The target was serine/threonine protein phosphatase 1 from the Rhizobium/Agrobacterium group, possibly a single domain of it.

Target sequence: MSDSLARSREGSKAGRQPRPRVSMDIAEIPTYAIGDVHGRLDLLQKAEEAIVRDAEHLPGTKLIVMLGDYVDRGPQSAHVLSHLMDPAPEGFERICLAGNHEIVMLDYIDGWASYDDWMTMGAAELLRSYGLDPDHLPLVFRSGAQLDAFIRQSLPHTHIDFIRAMPIMLDTPDVVFVHAGIDPRVTLEEQADDDLAFIRQRFLESPLPLPKLIVHGHTPSDQPDVQPMRLNLDTRAFRSGKLSVARFWQGQVHLFST

Starting nanobody, numbered sequentially along the chain: QVQLVESGGGLVQAGGSLRLSCAASGRTFSLSSMGWFRQAQGKEREFVATIFLSFDSTYYTNSVKGRFTISRDDATNTVYLQMNSLKPEDTAIYYCAADRRGIYPFPISASLVDYWGQGTQVTVSS

Predicted structure:
């Protein structure tokens, strides 16, 4: 996509409602970030169990930061969303950041993305998790508009509202949590929601200094990618079985996985 | 169940102040957040402010930042909204809201609220 077309599409209907940006100080809050889940409820639950064990002797209420991409590809997208809408484990609170897969799902629902474009995201498995058959549904309807209307009606309104309400970024004095990364050429205040959820090489390959540690997912790697000023927790869990977790406490980062 | 009872609404001149209270009772230990929404005549219910009970973190809609302050008294399970520098556009029914899910901070959707109060009227005259 050319730069002009990308900015136009990024600023169009998908970006018209700015997402919340959260600011907190986590110096006194043991904090755990979890990478891209992609429908792997089994791995999410295992990661939560490991987090509860790791936090057993840590003080106060703890925080879980979900880095986005809860849906598509893996088998249990619907159950992952329902699980994240349930209370966090006892002694924890949870913040769920929007990933690009959540944003594209809304683009489809709102009429800005076609069914076929959405299916390139691995949304067939999302539909199956809601009891819909992506192989046969397109054959039942006379038009794409009828198909889209049926799918919209079939998705729980509370799941859609949950996704619409997700913040795009958690900003703290020393760390930023975000799905994709940031554009290093602009300030944190000037970041576009589209970059925060979709950026790749302009962030990953930039020689420019980053303002603080950026904890992200989105662009998968075989192991957590640990760099001086960025930490990538997307270890392609839906295929690898490795859902990566980072704990932030007392100035230290501790990595573990399922 | 959780019951929420608001008080403190009324009539005030522009530039004035009011303090709203919301007393929570019942199974309040299960709550993750409490906050306020408002509904002006002819408009949809909109988010105003919330407090995240585990951390005492607060979040405000942009139009009230710097003028409104949300706080709590955990001894009495009561949340307050101190409203200063009131404007005619702040006129609305104010609803206490509570949530068990810990889906903070996106109080922008009323559909995610678990419990509502009955509302208290705030009228700001010019």
């Amino acid at each position: 996509m050319s730069d002009s077309l990308a900015r136009s599409r990024e600023g169009s209907k998908a970006g018209r409602q700015p997402r919340p940006r959260v600011s907190m100080d986590i110096a006194e809050i043991p904090t755990y970030a979890i990478g891209d889940v992609h429908g792997r409820l089994d791995l999410l639950q295992k990661a939560e169990e490991a987090i509860v064990r790791d936090a057993e002797h840590l003080p106060g209420t703890k925080l879980i930061v979900m880095l986005g991409d809860y849906v598509d590809r893996g088998p249990q997208s619907a159950h992952v969303l329902s699980h994240l809408m349930d209370p966090a484990p006892e002694g924890f609170e949870r913040i769920c950041l929007a990933g690009n897969h959540e944003i594209v799902m809304l683009d489809y629902i709102d009429g800005w993305a076609s069914y076929d474009d959405w299916m390139t995201m691995g949304a067939a498995e999302l539909l199956r998790s809601y009891g819909l058959d992506p192989d046969h549904l397109p054959l039942v309807f006379r038009s794409g508009a009828q198909l889209d209307a049926f799918i919209r009606q079939s998705l729980p309104h509370t799941h859609i509202d949950f996704i619409r309400a997700m913040p795009i970024m958690l900003d703290t004095p020393d760390v930023v949590f975000v799905h994709a990364g940031i554009d290093p050429r602009v300030t944190l205040e000037e970041q576009a929601d589209d970059d925060l959820a979709f950026i790749r090489q302009r962030f990953l390959e930039s020689p420019l200094p980053l303002p603080k540690l950026i904890v992200h997912g989105h662009t998968p790697s075989d192991q957590p990618d640990v760099q001086p000023m960025r930490l990538n927790l997307d270890t392609r869990a839906f295929r690898s079985g490795k859902l990566s977790v980072a704990r932030f406490w007392q100035g230290q980062v501790h990595l573990f996985s399922t | 169940q959780v019951q929420l009872v608001e008080s403190g609404g009324g009539l005030v001149q522009a530039g004035g102040s009011l303090r709203l209270s919301c007393a929570a009772s019942g199974r309040t230990f299960s709550l993750s957040s409490m906050g306020w929404f408002r509904q002006a005549q002819g408009k949809e219910r909109e988010f105003v402010a919330t407090i995240f009970l585990s951390f005492d973190s607060t979040y405000y809609t942009n139009s009230v930042k710097g003028r409104f302050t949300i706080s709590r008294d955990d001894a009495t399970n009561t949340v307050y909204l101190q409203m200063n520098s009131l404007k005619p556009e702040d006129t609305a029914i104010y609803y206490c809201a509570a949530d068990r899910r810990g889906i903070y901070p996106f109080p922008i959707s009323a559909s995610l609220v678990d419990y509502w109060g009955q509302g208290t009227q705030v009228t700001v005259s010019s």

Nothing was measured in the lab: all structures were modelled, and each effect was called from a computed score for the interface.

## Mutant 1: G102S, I103T

This CDR3 pair was predicted to be beneficial and was kept. Binder Gly102 had only grazed target Glu93 and Arg94, whereas serine hydrogen-bonded to the backbones of Ala88 and Arg94. Binder Ile103 had rested against target Met85 and Phe162; threonine kept Phe162 and hydrogen-bonded to Arg94 and the Leu84 backbone. Binder Tyr104 also gained a backbone bond to Arg94. Small polar residues may have helped the loop settle beside this target strand, though neither mutation was isolated.

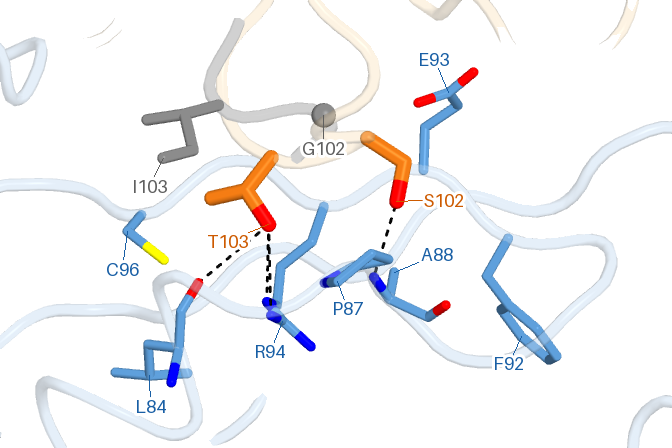
I103T and G102S near target Leu84, Ala88, Glu93 and Arg94, with old side chains gray, new ones orange and target residues blue. Only one of the repeated predictions is pictured each time, with dashes for its possible hydrogen bonds; only those that persist from model to model count as bonds in the text.

## Mutant 2: F55Y, R101F

Combining F55Y in CDR2 with R101F in CDR3 was expected to reduce affinity sharply, and both were dropped. Binder Phe55 had lain against target Met24, Ile29, Thr61 and Glu93, and binder Arg101 against Met85. The mutant could not be placed reliably. An added hydroxyl might suit the partly hydrophobic patch around Phe55 poorly, but either mutation could have been responsible.

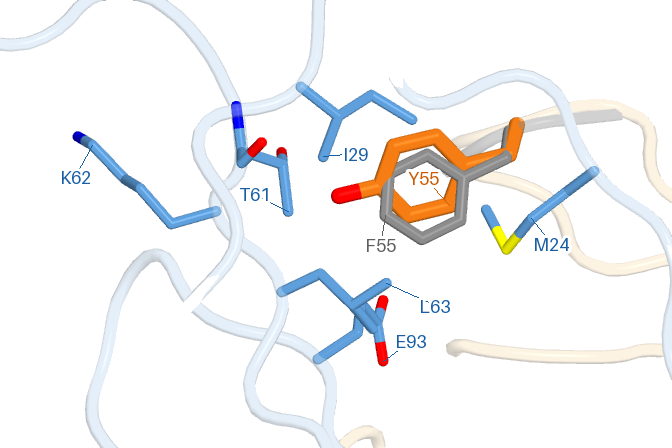
F55Y, laid onto the earlier design's pose, near target Met24, Ile29, Thr61, Leu63 and Glu93.

## Mutant 3: L53R

L53R in CDR2 came out behind in the prediction and was not kept. Binder Leu53 had made no consistent contact with the target, and the arginine mutant had no dependable binding pose, so the contacts offered no explanation.

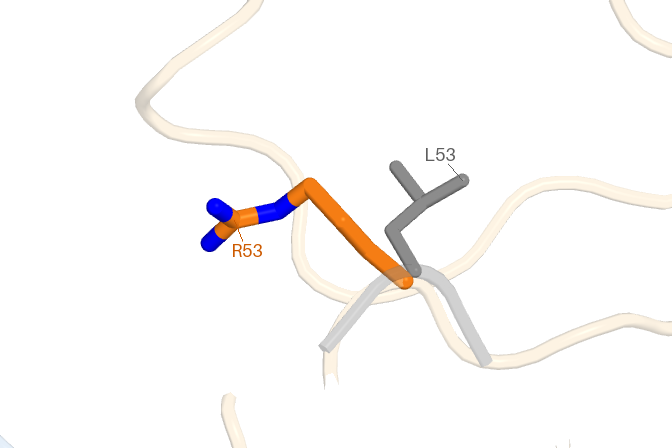
L53R, with no target residue close enough to be drawn.

## Mutant 4: Y104F, F106V, P107V

These three CDR3 mutations were predicted to bind far more tightly and gave the new working design. Binder Phe104 kept the tyrosine's contacts with target Val22 and Pro167 and its backbone bond to Arg94, adding contact with Ile95 and a backbone bond to Cys96. Binder Val106 reached target Phe162, whereas Phe106 had lacked a stable partner in the working design. Position 107 had none before or after.

Elsewhere, binder Arg101 gained a hydrogen bond to the target's Met85 backbone, while binder Thr103 lost its bond to Arg94. Shedding the hydroxyl at 104 plausibly let the ring sit better among nonpolar side chains, but the gain belonged to the set.

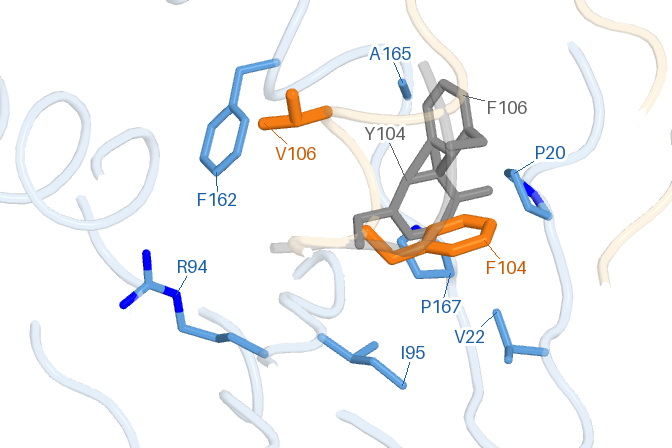
Y104F and F106V near target Val22, Arg94, Ile95, Phe162 and Pro167.

## Mutant 5: S32K, Y59Q, L112I

With one mutation in each CDR, this mutant was far inferior by the score and was discarded. Binder Ser32 had brushed target Glu93, Tyr59 had leaned on target Pro20, and Leu112 had covered the target's helical Met85, Thr158, Asp161 and Phe162. No trustworthy pose emerged. Losing the ring at 59 or changing the shape at 112 could have weakened the packing, and a role for the lysine could not be excluded.

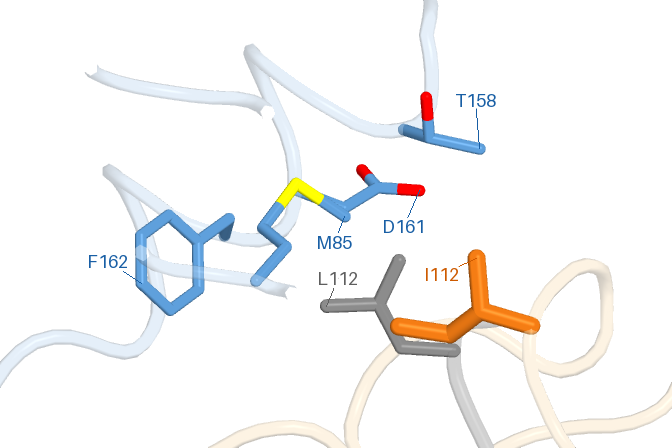
L112I near target Met85, Thr158, Asp161 and Phe162.

## Mutant 6: T103A, L112I

This CDR3 pair was predicted to be strongly deleterious, leaving the working design unchanged. Binder Thr103 had lightly touched target Leu84, Arg94, Cys96 and Phe162; alanine contacted Phe162 and made a backbone bond to Arg94. Binder Ile112 kept leucine's other partners but lost target Asp161. Isoleucine branches closer to the backbone and may fit these helices less well, while alanine has no hydroxyl to offer. The modest contact changes did not fully explain so large a drop.

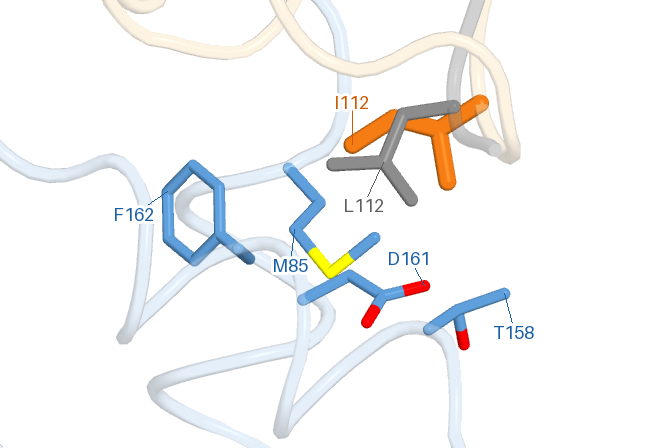
L112I beside target Met85, Thr158, Asp161 and Phe162.

## Mutant 7: F55M, V106L

F55M in CDR2 with V106L in CDR3 was predicted to be neutral and was not adopted. Binder Met55 lost the ring's contacts with target Met24 and Leu63, kept Ile29, Thr61 and Glu93, and hydrogen-bonded to Glu93 through its backbone. Binder Leu106 added target Met85 to the Phe162 contact that valine had made. Both sites may tolerate other hydrophobic residues, or a loss at one may have offset a gain at the other.

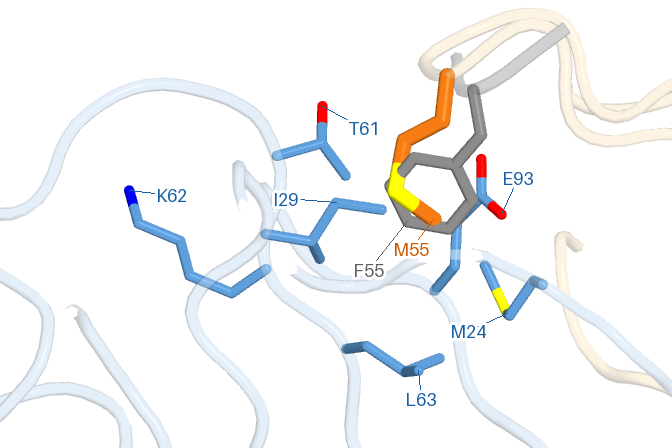
F55M near target Met24, Ile29, Thr61, Leu63 and Glu93.

## Mutant 8: L53R

Tried on the current working design, L53R was predicted to bind more weakly and was set aside. Neither leucine nor arginine at this CDR2 position held a contact with the target. Binder Thr103 regained its hydrogen bond to target Arg94, which did not account for the decline.

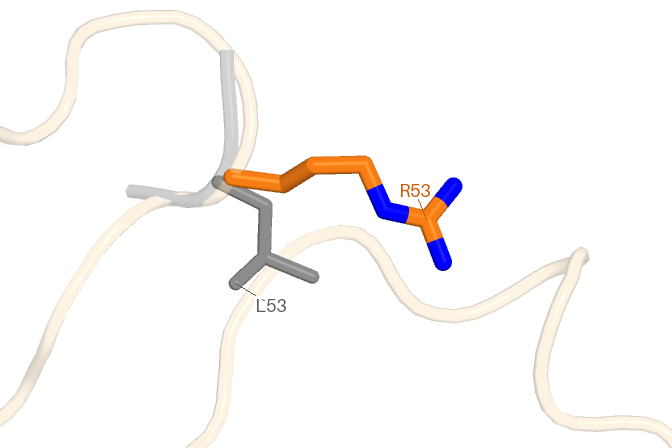
L53R, with no target residue within drawing range.

## Mutant 9: Y59S, S102G, L112I

Y59S in CDR2 with S102G and L112I in CDR3 came out far behind in the prediction and was dropped. The model could not settle on a pose. The original binder residues had engaged target Pro20 (Tyr59), Glu93 and Arg94 (Ser102), and the helical patch around Phe162 (Leu112). All three mutants containing L112I had fared very poorly, which cast suspicion on it, although it was never tried alone.

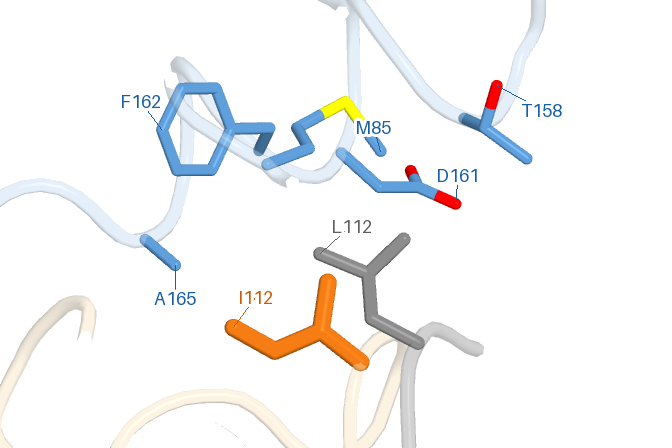
L112I near target Met85, Thr158, Asp161, Phe162 and Ala165.

## Mutant 10: R101M, I108T

A large loss of affinity was expected for this CDR3 pair, so the working design stood. Binder Arg101 had hydrogen-bonded to the target's Met85 backbone and lain along Asp86 and Pro87; methionine merely rested against Met85. Binder Ile108 had contacted target Pro20 and Ala165, while threonine only skimmed Ala165. Binder Val106 also lost target Phe162. Removing a hydrogen-bond donor at one site and hydrophobic bulk at the other probably loosened the loop.

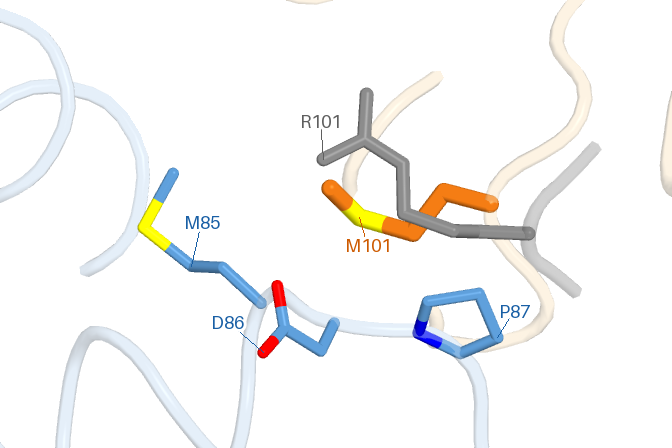
R101M near target Met85, Asp86 and Pro87.

## Mutant 11: L53R, S102G

L53R in CDR2 with S102G in CDR3 was superior by the score, and both entered the working design. Binder position 53 still had no lasting target contact. Binder Gly102 gave up serine's packing against target Glu93 but kept the backbone bond to Arg94. New hydrogen bonds joined binder Ser54 to target Thr61, Thr103 to target Arg94, and the Arg101 backbone to that of target Ala88.

Since L53R alone had been predicted to be deleterious on the same background, the benefit probably came from glycine or from the combination. Glycine's flexibility may have let its neighbours align better.

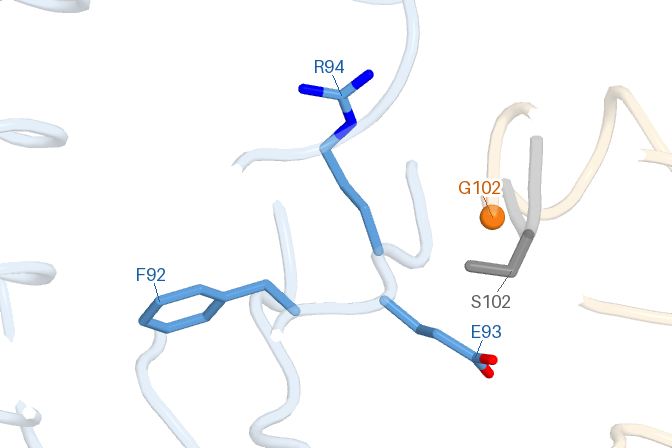
S102G near target Phe92, Glu93 and Arg94.

## Mutant 12: P105L, D114N

These CDR3 mutations were predicted to weaken binding greatly and were discarded. Binder Pro105 had nestled against target Phe162, Ala165, Met166 and Pro167, while binder Asp114 had no regular target partner. The mutant's placement was uncertain. Losing a compact ring that both filled this patch and restrained the loop seemed the likelier cause, though D114N could have acted indirectly.

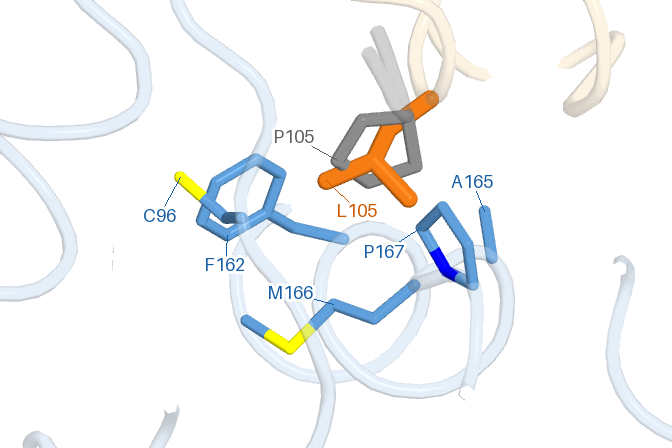
P105L near target Phe162, Ala165, Met166 and Pro167.

## Mutant 13: S57L

S57L in CDR2 was expected to enhance affinity and was carried forward. Binder Ser57 had contacted target Met24, and leucine reached both Met24 and Val22. A larger nonpolar side chain probably covered these two hydrophobic strand residues better. Binder Arg101 also recovered contact with target Asp86 and Pro87.

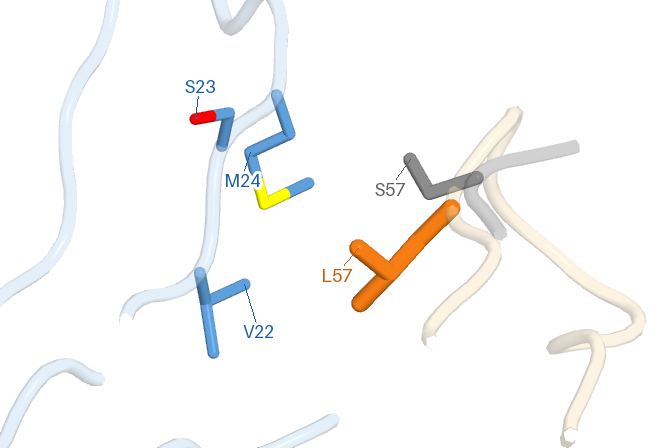
S57L near target Val22, Ser23 and Met24.

## Mutant 14: V107P

Restoring proline at CDR3 position 107 came out ahead in the prediction and was kept. Neither residue engaged the target consistently. Binder Thr103 gained contact with target Phe162, and binder Arg101 lost target Asp86. Proline may have stiffened the loop in a useful shape, but the contacts alone did not explain the gain.

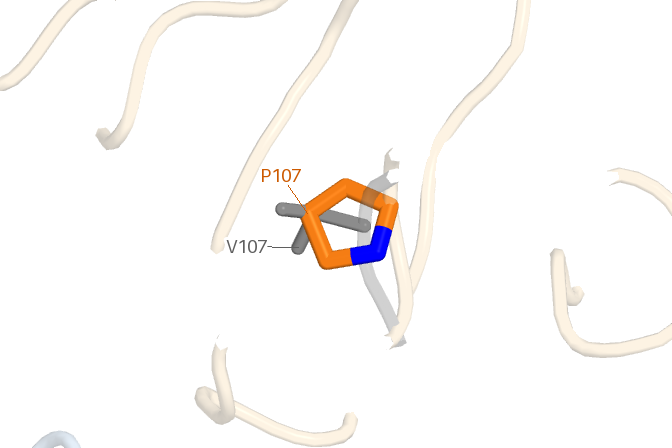
V107P, with no target residue near enough to be shown.

## Final design and target preferences

The best design carried L53R, S57L, I103T, Y104F and F106V. It had a confidently modelled interface and was predicted to bind far more tightly than the starting nanobody.

Final sequence: QVQLVESGGGLVQAGGSLRLSCAASGRTFSLSSMGWFRQAQGKEREFVATIFRSFDLTYYTNSVKGRFTISRDDATNTVYLQMNSLKPEDTAIYYCAADRRGTFPVPISASLVDYWGQGTQVTVSS

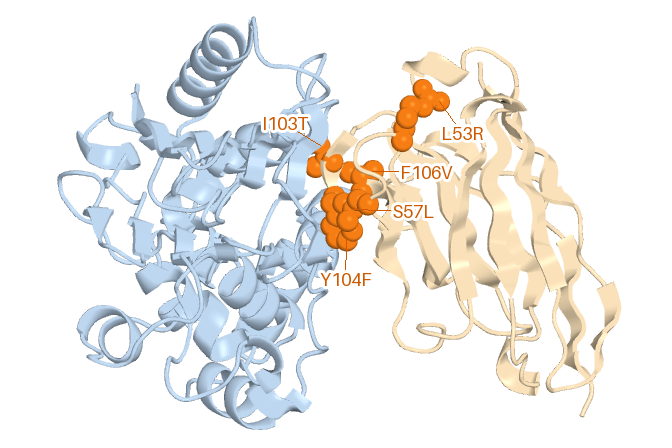
The whole final complex, with the target pale blue, the binder pale orange and side chains that differ from the start as orange spheres.

The predictions favored a CDR3 that paired its backbone with the target strand at Arg94 and Cys96, through binder Gly102 and Phe104. Beside these, binder Arg101 and Thr103 supplied hydrogen bonds to the target's Met85 backbone and Arg94, and binder Ser111 bonded to target Asp161.

Around that polar core, the models favored hydrophobic side chains. Binder Phe104 sat among target Val22, Ile95 and Pro167, while binder Pro105, Val106, Ile108 and Leu112 covered the helix bearing Phe162 and Ala165. Proline was preferred to valine at 107, despite making no steady contact. In CDR2, binder Phe55, Leu57 and Tyr59 covered target Leu63, Ile29, Met24, Val22 and Pro20, with binder Ser54 hydrogen-bonding to target Thr61.

The predictions disfavored L53R on its own. They also disfavored mutants with nonpolar replacements for Arg101, polar replacements for Tyr59 or Ile108, tyrosine at 55, alanine at 103, leucine at 105 or isoleucine at 112, although each of these was tried only alongside other mutations.